# A minibinder on the strands of a Streptomyces DUF4097 protein

The target, a DUF4097 family beta strand repeat-containing protein from Streptomyces: MPTSQTLTASTSGPVRAHITSPVGTVTVTIDPALTHATLTVHTPNDDGAFAEAVVNTTLNEAPATGMPSLIADIPEPRSGTNHPGGHSPITVDVRLPGDESAVRLTTNDADLRVHGYLHDLRFTTNSGSLHAEGVHTLAAVTGAGRVEVQRIDHSLDVAVVTGDVSIGAYNGTSCRIHTGTGDISITATPAATGDMEIITRSGHITARGTSSLNEHVTVLQPISP

The starting design, a 63-residue minibinder: SDIEEFEILPFKKARKVFIKMLEKHEDDDEAQKIIFKAYAKAKKEFIENDEDDEFGDDAFSDN

This is the structural model for those sequences.
Amino acid sequence: MPTSQTLTASTSGPVRAHITSPVGTVTVTIDPALTHATLTVHTPNDDGAFAEAVVNTTLNEAPATGMPSLIADIPEPRSGTNHPGGHSPITVDVRLPGDESAVRLTTNDADLRVHGYLHDLRFTTNSGSLHAEGVHTLAAVTGAGRVEVQRIDHSLDVAVVTGDVSIGAYNGTSCRIHTGTGDISITATPAATGDMEIITRSGHITARGTSSLNEHVTVLQPISP
Amino acid sequence: SDIEEFEILPFKKARKVFIKMLEKHEDDDEAQKIIFKAYAKAKKEFIENDEDDEFGDDAFSDN
């Protein structure tokens, strides 16, 4: 039998969710029919380190002016009970009401997928990829992994040591994309303004729609030998 | 060395000199790897620990 736990915010409406999930796969879904944010942690395992991490997951709520803060802690599974050669079997499903919510996710080895529109997203990991439909303000750092976002409306600050970055529609006012190794693709819409800084140490940059920004766009990539 | 000095900079200072450091060492692939990894590490630590949401401030403003 699988192990699962669902934790629900006590306050209705949008939240600032601070999530620590060392391993696994995290899915954030913006659900307009939802009144209270929920976090569901799941593993197919019925015992052992991953099941214990699910059972010991905590959710605390801190009062704040405006949106409350949710603090979710998914424990790291015990050392020595390994997940040989594969992805962690822990999944974290976060469901948030409305499009004003914010998420800060700190991981070691986890992928993040966002469905719907999220106002503020901060994602840091050593290894893991980000796939998001729409974000107002994004900051992300990954050691290894791909960052793919369909739409950015305000600001973008992304650093990837190894992996590609793809931004489908950039409507923002501040853009930094830096890769150590990896290709960068970004399309700026006519609404884009402000500065863009797009840098790869080793990779190819495709920046479309940036001609109207002229001197406000910095592109740095290696010249082929 | 200037690379060792860069490695200990806090994020906001590292961000200001990052491009200059890459350009200074443009022919040194090993130095560029170190510079980039140090920069990414500083950004990661800043994002993880910054409660005041100062990450996107006037980063393009010059001194």

The site runs across the target's beta strands and adjoining loops, where valines, alanines and threonines lie among charged residues. The binder lays helix 3 across this surface, with helix 2 alongside, and ends in a long, acidic loop.

The structures are computed rather than measured, as is every verdict on whether a change strengthens, weakens or maintains binding. Each candidate is built on and compared with the parent sequence, the best design up to that point. All changes are in the binder.

## Helix 3 and neighboring helix 2

Changing tyrosine 39 to leucine is neutral in the calculation. On helix 3, Tyr39 rests against the target's His178. Leucine hardly reaches that histidine, and the binder's Phe36 loses contact with it too, so this packing appears to have some slack. The parent sequence keeps tyrosine.

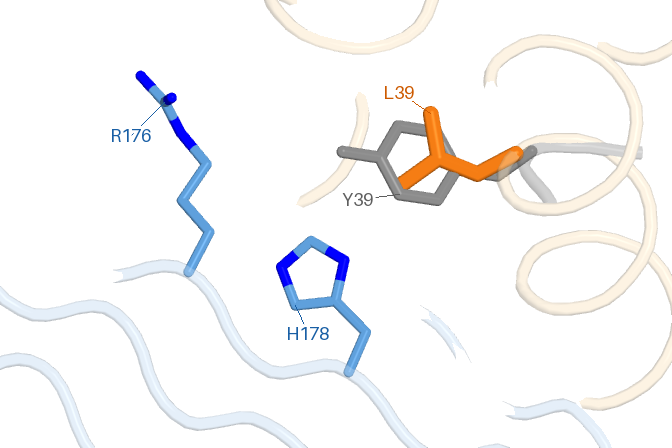
Tyrosine 39 to leucine, with the old side chain in gray, the new one in orange, and the target's Arg176 and His178 in blue. Only one of the repeated predictions is pictured each time, with dashes for its possible hydrogen bonds; the text goes by what most predictions agree on, which may be fewer bonds.

One turn along, lysine 43 to tryptophan brings a large predicted loss. Lys43 lies against the target's Val141 and Ala159 and forms a salt bridge with its Asp157. Tryptophan removes the charge and adds bulk, either of which could matter, but the candidate cannot be placed reliably enough to read its contacts.

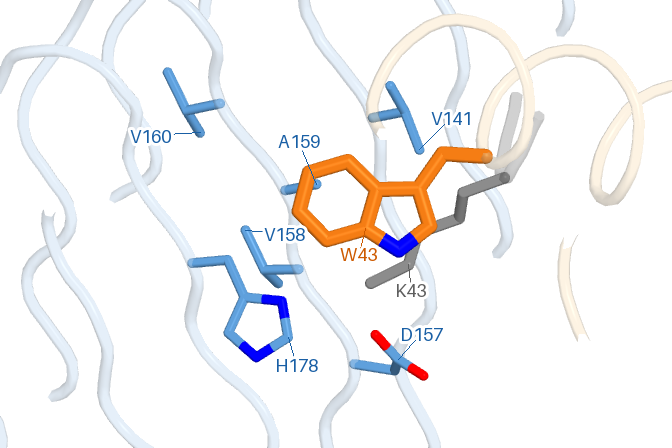
Lysine 43 to tryptophan, laid onto the parent's pose near the target's Val141, Asp157 and Ala159.

Lysine 37 to leucine is favored by the calculation. At this helix 3 position both side chains touch Val161 in a target loop, and leucine is plausibly the better partner for a nonpolar valine. The pose also shifts: the binder's Phe36 reaches the same valine, while its Phe55 leaves target Ala139 for Arg16 and Ala102. Leu37 joins the parent sequence.

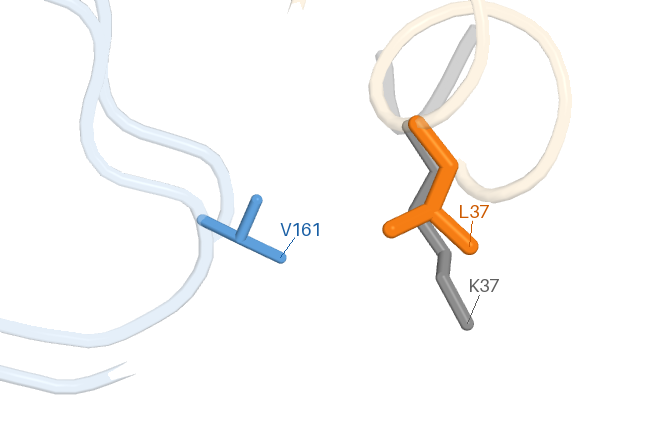
Lysine 37 to leucine beside the target's Val161.

The next candidate pairs arginine 15 to lysine with lysine 33 to glutamate and is disfavored. On helix 2, Arg15 makes a salt bridge to target Asp157; lysine loses it while staying close to the positive charge of target Arg176. On helix 3, Glu33 might be expected to pair with target Arg201, but it largely gives up the contact that Lys33 had. The two effects cannot be separated.

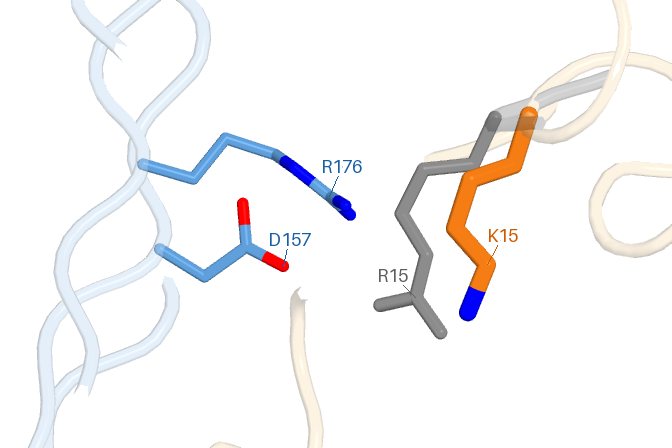
Arginine 15 to lysine near the target's Asp157 and Arg176.

The calculation strongly disfavors phenylalanine 36 to glutamine. From helix 3, the ring covers a target patch made of Val160, Val161, His178, Thr179 and Gly180. Glutamine holds no lasting contact, and the binder adopts a different pose, suggesting that the ring helps seat the helix.

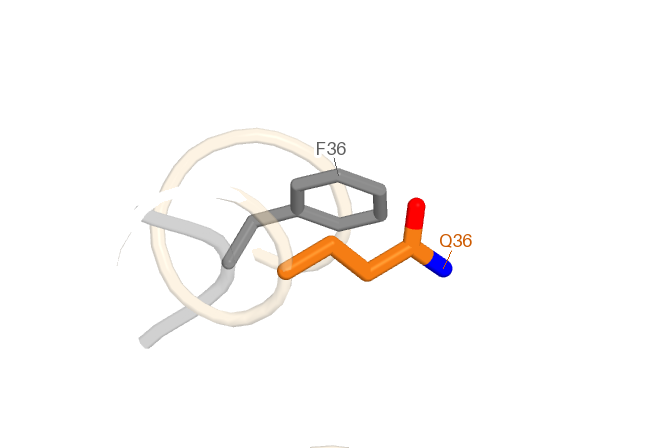
Phenylalanine 36 to glutamine, with the old binder laid onto the new pose.

Phenylalanine 36 to tryptophan, together with aspartate 62 to serine, gives a large predicted loss. No dependable pose emerges. Tryptophan may be too large for the patch under Phe36, but serine also removes the terminal loop's salt bridge to target Arg176, so the blame cannot be assigned to the ring alone.

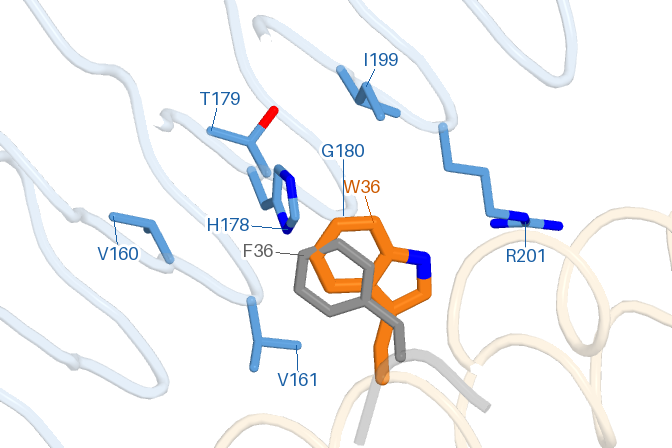
Phenylalanine 36 to tryptophan near the target's Val160, Val161, His178, Thr179 and Gly180.

Combining arginine 15 to tryptophan with lysine 43 to leucine is heavily disfavored. In the parent sequence both basic residues pair with target Asp157, and neither replacement can do so. The candidate's placement is uncertain, but leaving that carboxylate without its partners is a reasonable explanation.

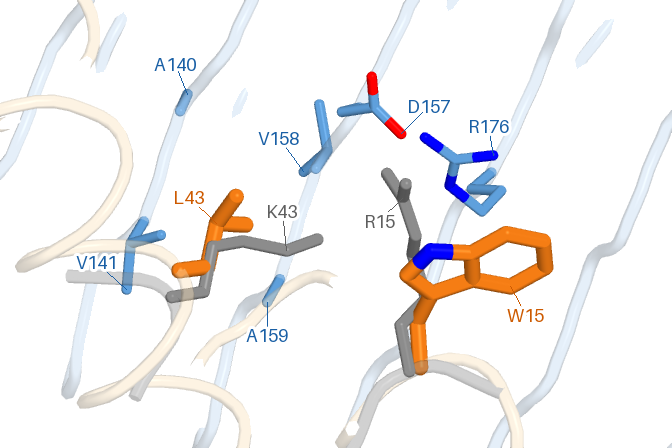
Lysine 43 to leucine and arginine 15 to tryptophan around the target's Val141, Asp157, Ala159 and Arg176.

For isoleucine 47 to glutamine, the predicted loss is large. Near the end of helix 3, Ile47 sits against the target's Arg122, Thr124 and Ala139. Glutamine hydrogen bonds to target Thr124 and the Phe123 backbone, but loses the packing on that threonine and a backbone hydrogen bond with target Arg104. The binder's Glu48 also loses its bond to the threonine. The new polar contacts apparently do not repay what they displace.

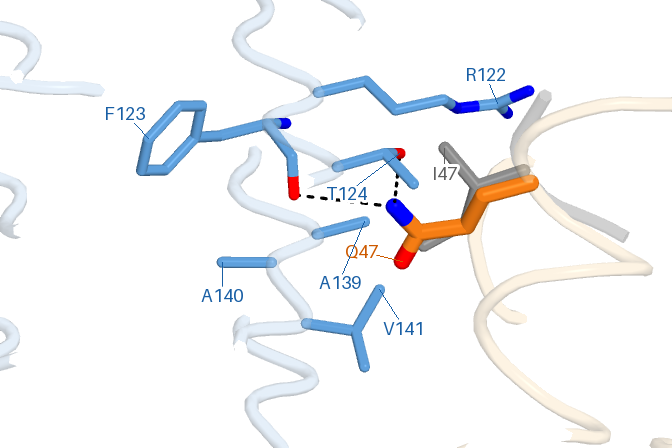
Isoleucine 47 to glutamine among the target's Arg122, Phe123, Thr124 and Ala139.

Reversing a charge with lysine 43 to glutamate is strongly disfavored by the calculation. There is no trustworthy pose, but in the parent's arrangement the salt bridge to target Asp157 would give way to two neighboring carboxylates, which should repel.

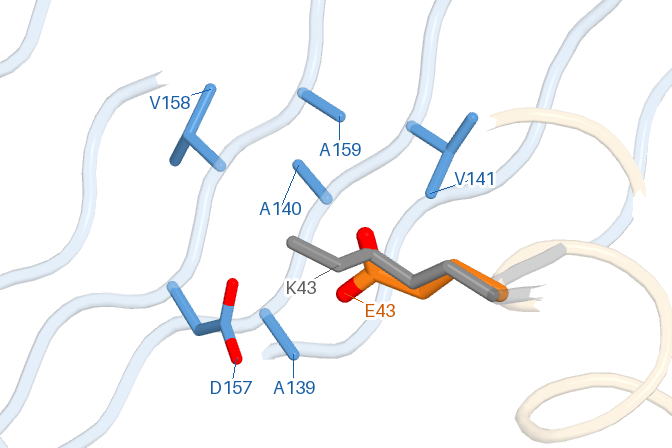
Lysine 43 to glutamate, laid onto the parent's pose near the target's Val141, Asp157 and Ala159.

## Helix 3 and its flanking loops

Aspartate 29 to glutamate leaves predicted binding about the same. At the start of helix 3, either acid forms a salt bridge with target Arg201, whose flexible side chain may accommodate both lengths. Far away, the binder's Phe55 sheds some contacts without evident cost. Asp29 stays.

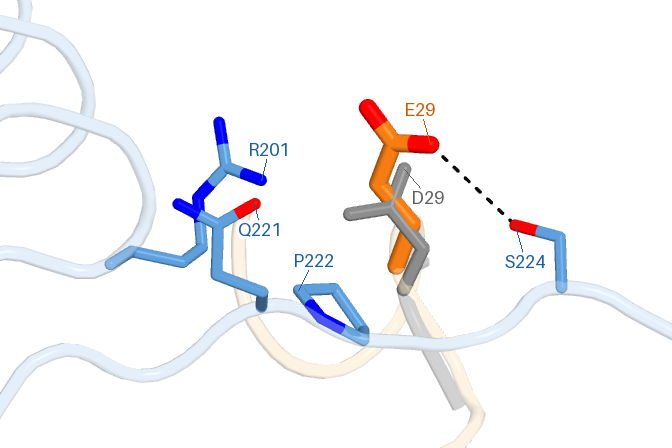
Aspartate 29 to glutamate near the target's Arg201 and Gln221.

In the terminal loop, glycine 56 to tyrosine is neither favored nor disfavored. Glycine only grazes the target's Asp120, Arg122 and Thr137, whereas tyrosine lies against target Arg16 and hydrogen bonds to it. The binder's Phe55 loses that same arginine, so this may be an exchange of contacts more than an addition. The change is not kept.

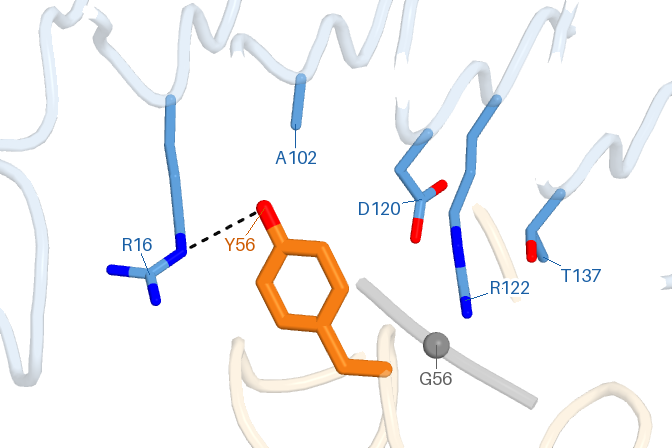
Glycine 56 to tyrosine with the target's Arg16, Asp120, Arg122 and Thr137.

A candidate carrying glutamate 26 to valine and glutamate 48 to tyrosine shows a large predicted loss. Position 26, in the loop before helix 3, has no persistent target contact in either form. Glu48 touches the target's Thr106 and Thr124 and hydrogen bonds to the latter, while tyrosine retains only Thr106. That points toward position 48, although an effect of valine on the binder's own fold cannot be excluded.

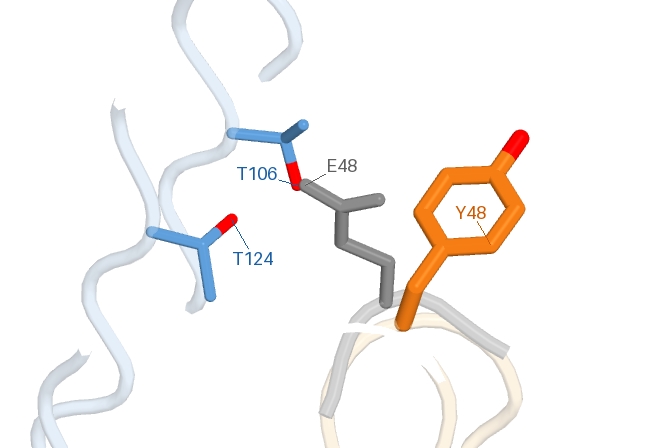
Glutamate 48 to tyrosine beside the target's Thr106 and Thr124.

Trimming lysine 43 to alanine is sharply disfavored, and leaves the binder without a reliable placement. Alanine adds neither bulk nor an opposing charge, which implies that lysine itself contributes, probably through its salt bridge to target Asp157 and its packing against target Val141 and Ala159.

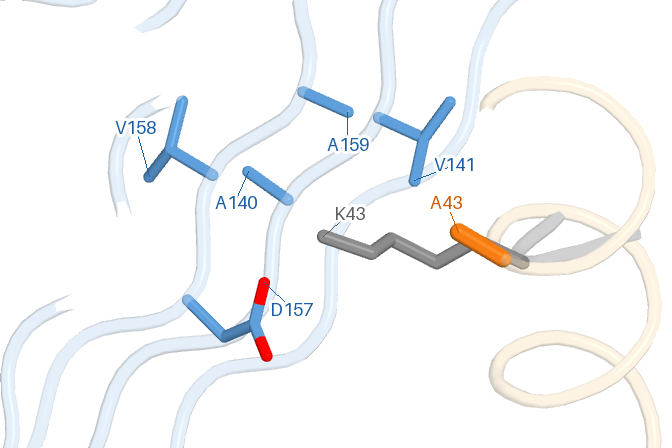
Lysine 43 to alanine near the target's Val141, Asp157 and Ala159.

## The terminal loop and the helices beside it

Together, aspartate 50 to glutamine and alanine 59 to phenylalanine yield a predicted gain. Both lie in the terminal loop. Gln50 trades a salt bridge with target Arg122 for a hydrogen bond to it, plus backbone hydrogen bonds with that arginine and target Arg104. Where Ala59 scarcely met the target, Phe59 lies on its Ala139 and Asp157. The binder's Asp52 takes over the salt bridge. Either change could be responsible, and both enter the parent sequence.

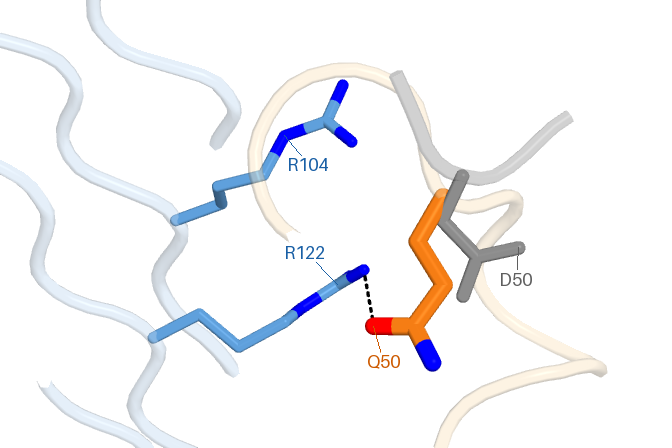
Aspartate 50 to glutamine beside the target's Arg104 and Arg122.

On helix 2, isoleucine 19 to proline is favored by the calculation. Isoleucine touches the target's Glu197, Ile199 and His216, while proline keeps only Ile199. Since proline also tends to disturb helices, the local picture does not explain the result. A small adjustment of the helices might: binder Arg15 regains a salt bridge to target Asp157, binder Phe18 meets target Ile199, and binder Gln32 meets target Leu220. Pro19 is carried forward.

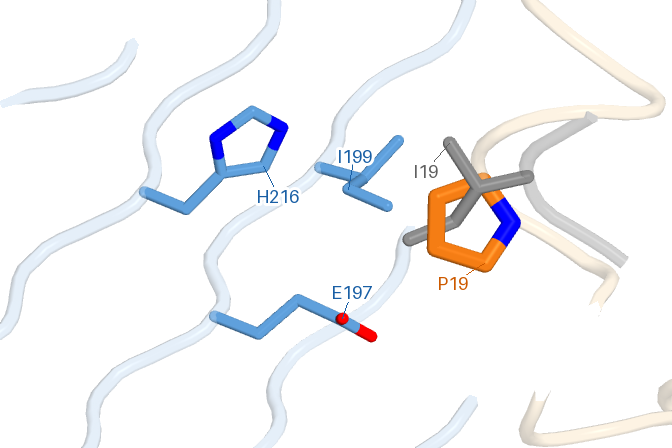
Isoleucine 19 to proline near the target's Glu197, Ile199 and His216.

Phenylalanine 55 to tryptophan with aspartate 57 to alanine produces a predicted loss. By now Phe55 rests on the target's Asp120, Arg122, Thr137, Leu138 and Ala139. Tryptophan keeps only the aspartate and moves toward target His18 and Ala102 through Arg104. Alanine meanwhile removes Asp57's hydrogen bond to target His154. The relocated ring, the missing bond or both could be the cause.

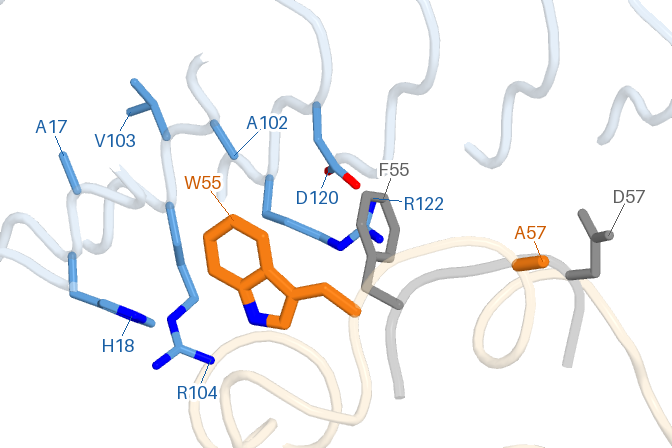
Phenylalanine 55 to tryptophan and aspartate 57 to alanine, with the target's His18, Arg104, Asp120 and Arg122.

Shortening glutamate 48 to aspartate makes little difference to the calculation. The shorter acid still hydrogen bonds to target Thr124, adds a bond to target Thr106 and preserves the backbone bond with target Arg104. A carboxylate of either length seems to suit this threonine pair, and the parent sequence retains Glu48.

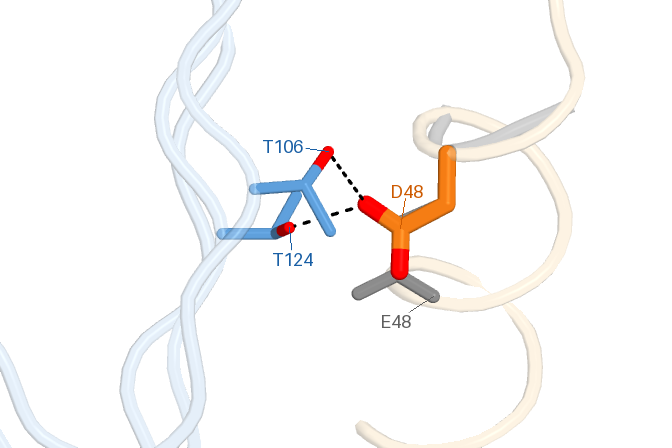
Glutamate 48 to aspartate beside the target's Thr106 and Thr124.

Phenylalanine 60 to valine is disfavored. In the terminal loop, Phe60 spreads over the target's Thr137, Ser155, Leu156 and Asp157 and makes a backbone hydrogen bond with its Arg176. Valine merely brushes target His154 and Ser174, and the binder's Asp52 loses its salt bridge. The smaller side chain probably cannot hold the loop against the strands as well.

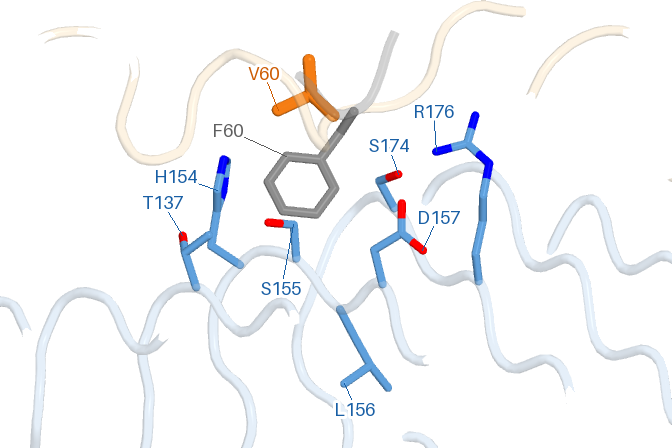
Phenylalanine 60 to valine near the target's Thr137, His154, Ser155, Asp157 and Ser174.

## The whole interface

The best design carries lysine 37 to leucine, aspartate 50 to glutamine, alanine 59 to phenylalanine and isoleucine 19 to proline. It shows a large predicted gain over the start, with a confidently modelled interface.

Its sequence: SDIEEFEILPFKKARKVFPKMLEKHEDDDEAQKIIFLAYAKAKKEFIENQEDDEFGDDFFSDN

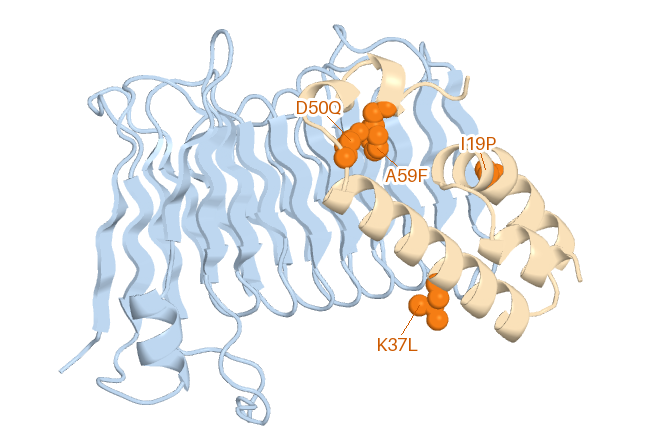
The final complex, with the target in pale blue, the binder in pale orange and the side chains that differ from the start as orange spheres.

The predictions favor a binder anchored through helix 3, with phenylalanine at 36 on the patch around target Val160 and His178, lysine at 43 paired with target Asp157, and nonpolar isoleucine at 47 against target Thr124. They prefer leucine to lysine at 37, accept either acid at 29 and 48, and tolerate leucine at 39.

On helix 2 they favor proline at 19 and, judging only from paired changes, arginine at 15. In the terminal loop they favor phenylalanine at 60, the combination of Gln50 and Phe59, and keeping Phe55 with Asp57.

The clearest things to avoid are removing the positive charge at 43, putting polar glutamine at 36 or 47, and shrinking the side chain at 60. Larger aromatics at 36, 48 and 55 are also suspect, although each appears only alongside another change.